A nanobody against a jellyfish glutathione S-transferase

The surface our binder covers is largely helical. It belongs to a glutathione S-transferase from Clytia hemisphaerica, and it offers an exposed tyrosine, a stretch of aliphatic side chains, and charged residues around them. The binder is a nanobody that reaches this surface with all three CDR loops.

The target sequence is: MAPKYVHHYLDASARGDPIRIVFYAAGVEFEEKLYTFACMPKIKADEKTFPLGQVPALQIDGESYVQSHAILRYLGNEFNLYGMCNKQKLVIDEILYTLLDLEDQSFPTFFFTPKCQKDEKLKKLHDYAVRAYKMFEGILQKNNKGKEYFVGNKLSIADLHLVISLETLKLRLH

The starting nanobody is: QVQLVESGGGLVQAGGSLRLSCAASGSSFFILGRGWYRQAPGKQRELVAAIILDRFLNYADSVKGRFTLSRDNAKNTVYLQMNSLKPEDTAVYYCNVFSGRSYWGQGTQVTVSS

The predicted pose of the binder on its target:
């Protein structure tokens, strides 16, 4: 019996949401619930669905789980998108948590930063992004001469998250 | 709005081949994935093949080695080449485009007789 998945997330993050891409890549259906920033009081009030008063949250057969990268690693294991050995999982996690650092800096810079501070924060974001993507390129080149996948010889959550995060960052810099 | 036009379905004997096409038109939004699902009567719709982020191919285990997904980005079209067809492949085949949500074609019937 397949689990029932309900993914709760912010509409501002929808196009770049890595959890959605993982479901699509696995061919696994899920119900999506989108929220605007105006919904935050309702989110904070519903402690059963949102234990931290935040999105994203994933319900699995009615039980809520939080922390986007914990959710990604869980789905990666469930859908065989999380490498084939412990060393590969280490490299996948390295990519995931570097992308988390980028998102933690990117989202506030684009949505919550006053105009007078925005140039400085964008420069810091750009400098870190350049360093992070240089590291990612090195990982790819080391793996099978940079052919298809960042880690191992099959698709993983690292590939999916990295590509969609790059596209999202490009969109936000406009 | 995304409009999906499917073609290529039909009746074929076991062991035969069909090629499905799906042309997408309309929207200028970012397409994250595209491919094919199928649904047999009384069963859940299942993934057959998808290309994700215009670079990662994924196939259901039941069709690996027999079905090939390809695309023509200039025509905004995806193709599903189905070889060595079995009666178990009988289903309605739906074109899918994923861009934050799934968009579905109307479906094309594929029937494989013994």
């Amino acid at each position: 019996m397949a689990p029932k998945y309900v993914h709760h997330y912010l509409d501002a993050s929808a196009r770049g949401d890595p959890i959605r891409i993982v479901f699509y890549a696995a061919g696994v259906e899920f119900e999506e619930k989108l929220y605007t920033f105006a919904c935050m009081p309702k989110i904070k009030a519903d402690e059963k669905t949102f234990p931290l008063g935040q999105v994203p949250a994933l319900q699995i057969d009615g039980e809520s789980y939080v922390q986007s990268h914990a959710i990604l690693r869980y789905l990666g294991n469930e859908f065989n998108l999380y490498g084939m050995c412990n060393k590969q999982k280490l490299v996948i996690d390295e990519i995931l948590y570097t992308l988390l650092d980028l998102e933690d800096q990117s989202f506030p810079t684009f949505f919550f930063t006053p105009k007078c501070q925005k140039d400085e924060k964008l420069k810091k974001l750009h400098d870190y992004a350049v360093r992070a993507y240089k590291m990612f390129e090195g990982i790819l080149q080391k793996n099978n001469k940079g052919k298809e996948y960042f880690v191992g010889n099959k698709l993983s959550i690292a590939d999916l998250h990295l590509v969609i995060s790059l596209e999202t960052l490009k969109l936000r810099l406009h | 709005q995304v409009q999906l036009v499917e073609s290529g379905g039909g009746l074929v004997q076991a062991g035969g081949s069909l090629r499905l096409s799906c042309a997408a038109s309309g929207s200028s939004f970012f397409i994250l994935g595209r491919g094919w699902y199928r649904q047999a009567p009384g069963k859940q719709r299942e993934l057959v093949a998808a290309i994700i982020l215009d670079r990662f191919l994924n196939y259901a285990d039941s069709v690996k080695g027999r079905f090939t997904l390809s695309r023509d980005n200039a025509k905004n079209t995806v193709y599903l080449q189905m070889n060595s067809l079995k009666p178990e492949d009988t289903a309605v085949y739906y074109c899918n485009v994923f861009s934050g949500r799934s968009y579905w074609g109307q479906g094309t019937q594929v029937t494989v007789s013994s």

Numbering runs sequentially along each chain, without an antibody scheme. Nobody has measured binding here; every structure and effect comes from a model that predicts structures. Each trial modifies the best design so far, which we call the baseline.

Trial 1 is L53→M/N96→Y, and it is predicted to be deleterious. In the baseline, binder L53 in CDR2 rests against target L160 and V163, while N96 in CDR3 hydrogen-bonds to target Y24. The model cannot place the variant reliably. Methionine is more flexible than leucine, and tyrosine much bulkier than asparagine, so either could be responsible.

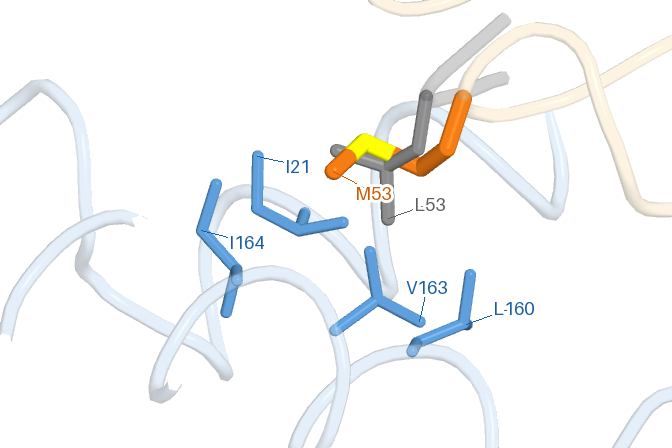
L53→M beside target I21, L160, V163 and I164, with the old side chain gray, the new one orange and target residues blue. The close-ups each come from a single predicted structure, whose polar contacts are dashed; a bond that most other predictions lack is treated as absent in the text.

Trial 2, F56→I/F98→V, is expected to reduce affinity. Binder F56 in CDR2 lies across target Y149, L155, D159 and V163, and F98 in CDR3 covers R20, I21 and Y24. Both rings give way to smaller, branched side chains, and the binding mode becomes uncertain. Lost surface coverage is a plausible cause, though this trial cannot say at which position.

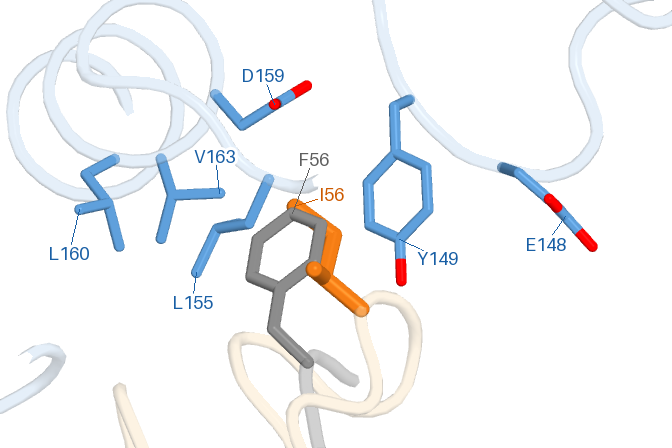
F56→I with target Y149, L155, D159 and V163 among the surrounding residues.

In trial 3, I52→R comes out behind in the prediction. This CDR2 isoleucine sits against target Y24 and A25, and with arginine no dependable arrangement emerges. Presumably a long, charged side chain fits poorly where neither partner can balance its charge.

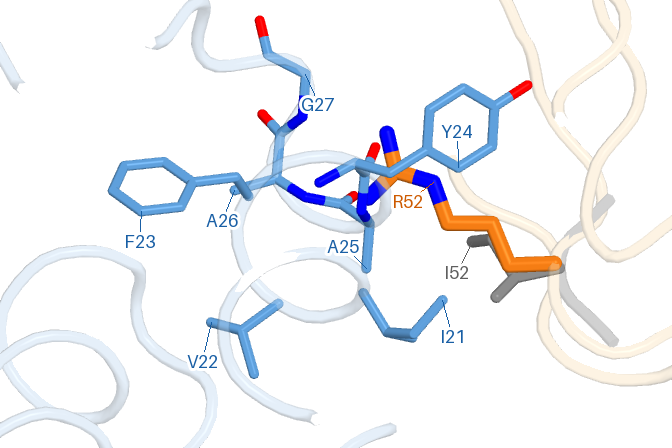
I52→R laid onto the earlier design's pose, near target I21, Y24 and A25.

Trial 4, R34→Y, is predicted to destabilize the complex. Binder R34 in CDR1 makes a backbone hydrogen bond to target Y24, and the tyrosine variant has no well-defined placement. Tyrosine has the same backbone atoms, so that contact alone does not explain the result; a rigid ring may disturb the surrounding loop.

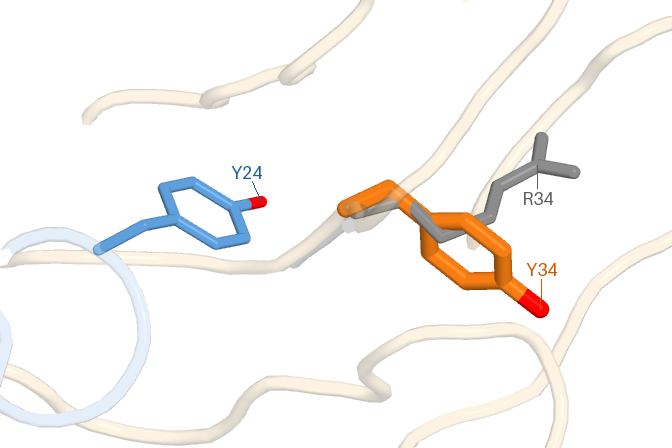
R34→Y and target Y24.

Trial 5 tests F30→I, which is predicted to be neutral. The binder's F30, in CDR1, leans on target E167, whereas isoleucine only grazes L171. That ring contact seems to contribute little, but with no gain the baseline keeps phenylalanine.

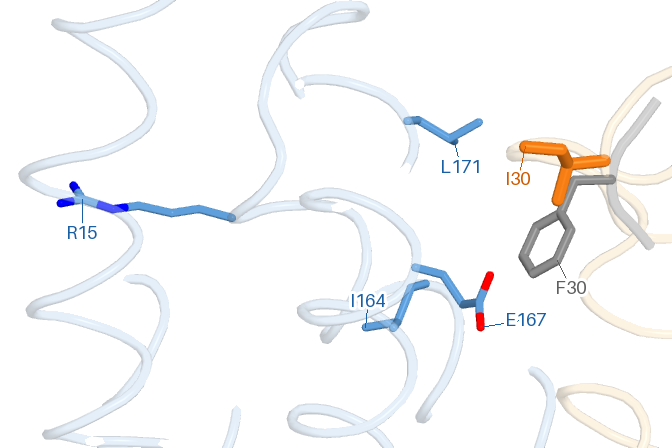
F30→I near target I164, E167 and L171.

With A50→G in trial 6, affinity is expected to fall. The methyl group of this CDR2 alanine touches target Y24, and without it the model is unsure where the nanobody sits. Glycine removes that contact and also loosens the backbone, and either could matter.

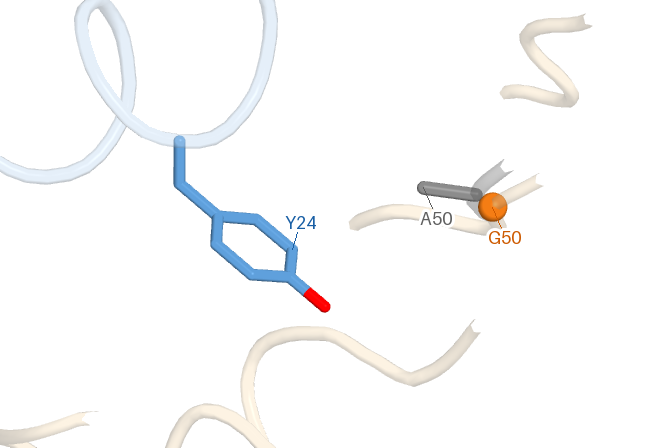
A50→G and target Y24.

Trial 7 takes F98→V on its own, and it comes out behind in the prediction. The contacts with target R20, I21 and Y24 give way to an uncertain pose. Valine probably cannot span what the ring covers. This replacement could account for trial 2 by itself, leaving the effect of F56→I unknown.

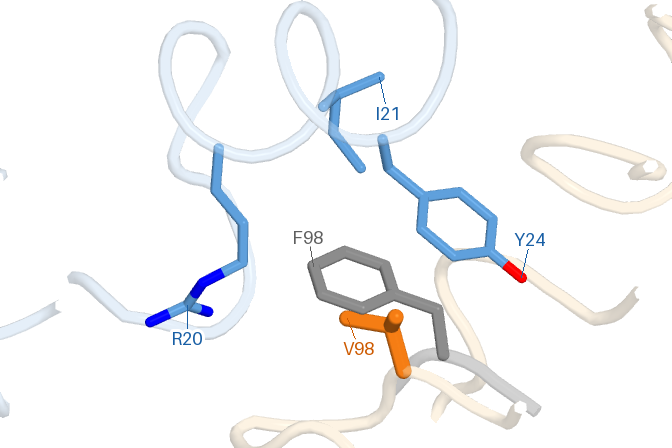
F98→V facing target R20, I21 and Y24.

Trial 8, N58→R/G100→K, is expected to enhance affinity. In CDR2, arginine preserves the hydrogen bond that N58 makes to the backbone of target A25, and its longer side chain also reaches L155. In CDR3, G100 offers a backbone hydrogen bond to target R20; lysine instead lies against D11 and A12 and forms a salt bridge with D11. Both extend the interface in chemically sensible ways, so we cannot divide the credit. The pair enters the baseline.

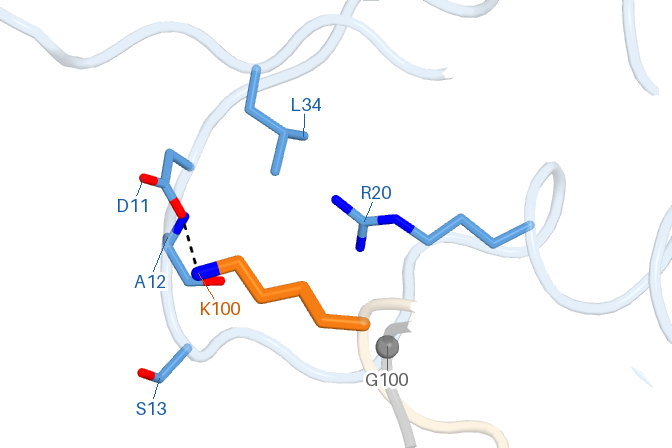
G100→K with target D11, A12, S13 and R20.

For S99→A in trial 9, the prediction is essentially unchanged. Serine and alanine at this CDR3 position both just brush target R20, suggesting that the hydroxyl does little for the interface. The serine stays.

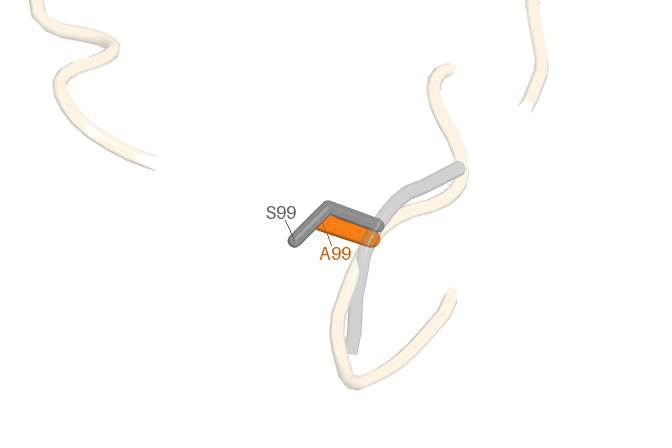
S99→A, with no target residue close enough to be drawn.

Trial 10, R34→M, is also predicted to be neutral. The backbone hydrogen bond to target Y24 survives, so the arginine's charge appears dispensable here. Set beside trial 4, this suggests that the position accepts a long, flexible chain more readily than a ring. The baseline retains arginine.

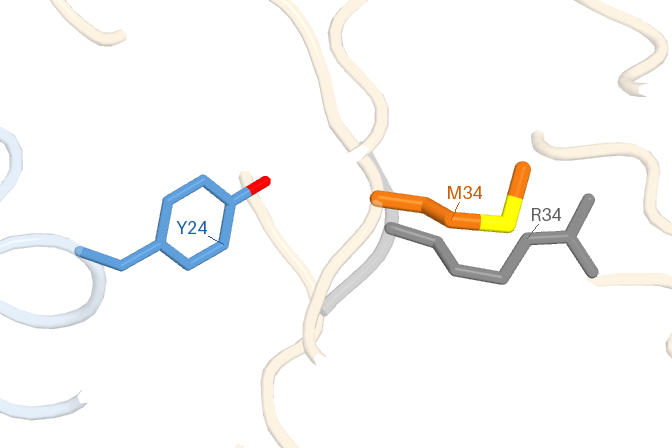
R34→M next to target Y24.

Trial 11, I52→F, is predicted to be strongly deleterious. In the current baseline the isoleucine nestles against target I21, Y24 and A25, and with phenylalanine the model finds no convincing fit. Being hydrophobic is evidently not sufficient; the ring is probably too large for the space.

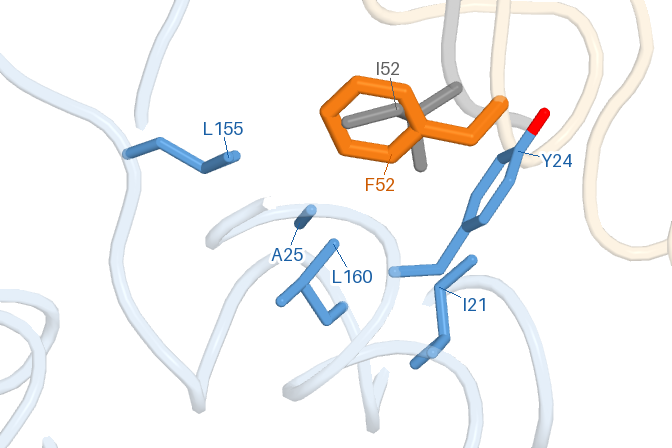
I52→F among target I21, Y24, A25, L155 and L160.

In trial 12, I52→L is predicted to stabilize the complex. Leucine keeps the contacts with target Y24 and A25 but gives up I21. Elsewhere, binder K100 gains contact with target R20, and F98 loses I21. These shifts do not clearly explain the gain. Leucine has the size of isoleucine but branches farther from the backbone, which may suit a site that disfavors both arginine and phenylalanine. L52 joins the baseline.

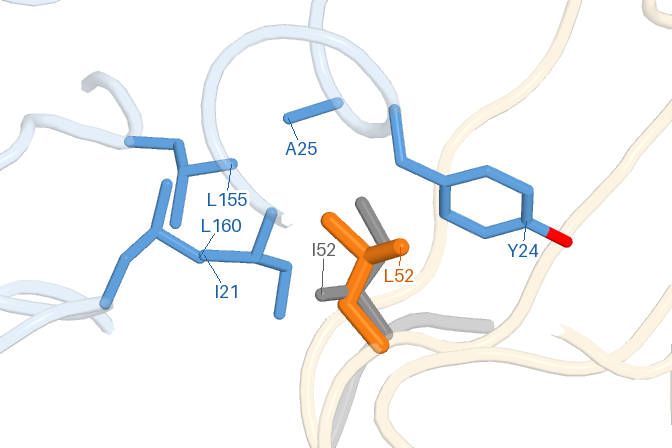
I52→L among target I21, Y24, A25, L155 and L160.

Trial 13, F98→L, is expected to reduce affinity sharply. The ring now lies against R20, Y24 and F30 of the target, and leucine yields no trustworthy pose. With valine also behind, we can infer that this spot prefers a broad, flat side chain, well suited to aromatic neighbors and an arginine.

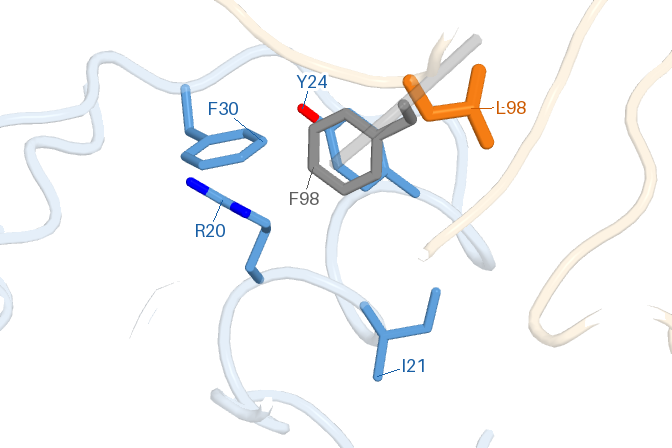
F98→L facing target R20, I21, Y24 and F30.

Trial 14 combines G35→E/F98→L and comes out far behind in the prediction. Binder G35 in CDR1 has only a glancing contact with target Y24, F98 has the partners just described, and the variant's placement is unresolved. Glutamate might crowd the tyrosine, but F98→L already causes a large loss alone. We learn only that E35 does not rescue it.

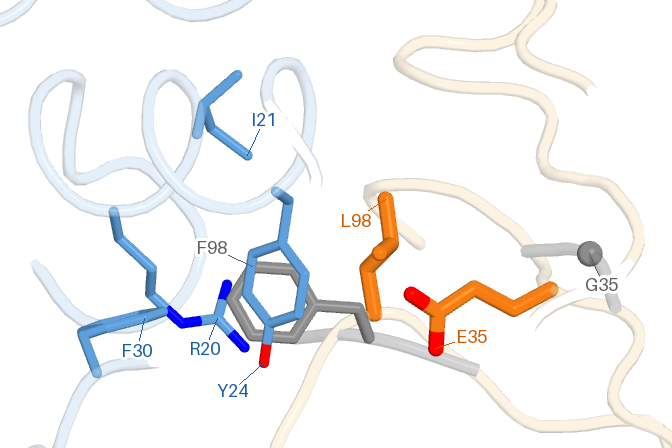
F98→L, from the G35→E/F98→L variant, with target R20, I21, Y24 and F30.

Trial 15, G33→A, is predicted to be beneficial. This CDR1 glycine scarcely reaches target Y24, whereas alanine's methyl group settles against it. The replacement probably fills a small gap and may also stiffen the loop, the reverse of the change in trial 6. A33 is carried forward.

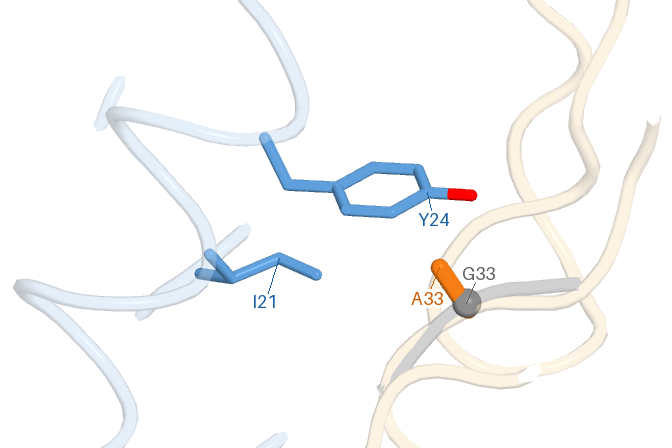
G33→A beside target I21 and Y24.

Trial 16, F30→R/R34→M, is predicted to destabilize the complex. Binder R30 trades the contact with target E167 for a salt bridge to D17 and a hydrogen bond to T168. R34 by now only skims target Y24, and M34 has no consistent partner. Meanwhile, binder L32 loses target I164, and framework Y37 loses Y24. The new polar bonds may not repay that lost packing. R34→M was neutral on an earlier baseline, which casts suspicion on R30 without isolating it. The baseline stands.

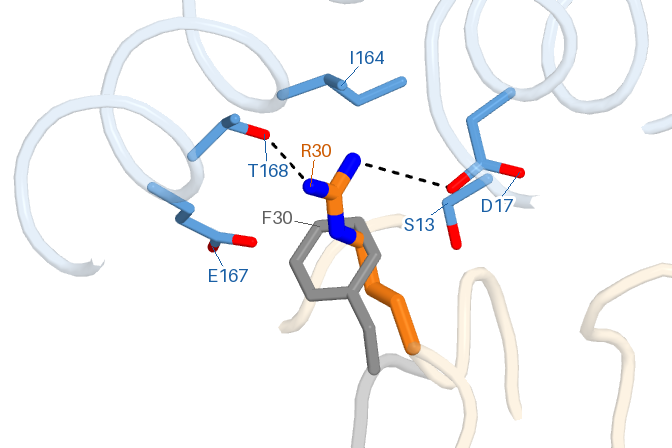
F30→R near target D17, I164, E167 and T168.

The best design overall is therefore the one from trial 15, carrying G33→A/I52→L/N58→R/G100→K. It comes out far ahead of the start in the prediction, although the modelled interface is only moderately confident.

Its sequence is: QVQLVESGGGLVQAGGSLRLSCAASGSSFFILARGWYRQAPGKQRELVAAILLDRFLRYADSVKGRFTLSRDNAKNTVYLQMNSLKPEDTAVYYCNVFSKRSYWGQGTQVTVSS

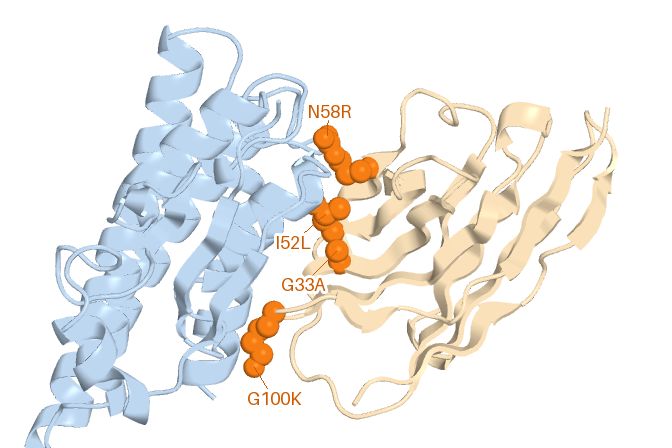
The whole final complex, target pale blue and binder pale orange, with side chains that differ from the start as orange spheres.

So what does this target want? The predictions favor, above all, a close fit around its Y24. On the binder, that means alanine rather than glycine at 33 and 50, leucine at 52 and the aromatic ring of F98, with Y37 alongside and N96 supplying a hydrogen bond. Binder L32, L53 and F56 cover the neighboring surface, including target L155, L160, V163 and I164, although none was tested alone. At the edges, the predictions favor R58 and K100 as a pair, with long side chains reaching target L155 and the acidic D11.

Binder positions 30, 34 and 99 each tolerate a modest change without predicted gain. The replacements to avoid are a smaller aliphatic side chain at 98, arginine or phenylalanine at 52, glycine at 50 and tyrosine at 34, and a new salt bridge deserves caution when it comes at the cost of existing packing.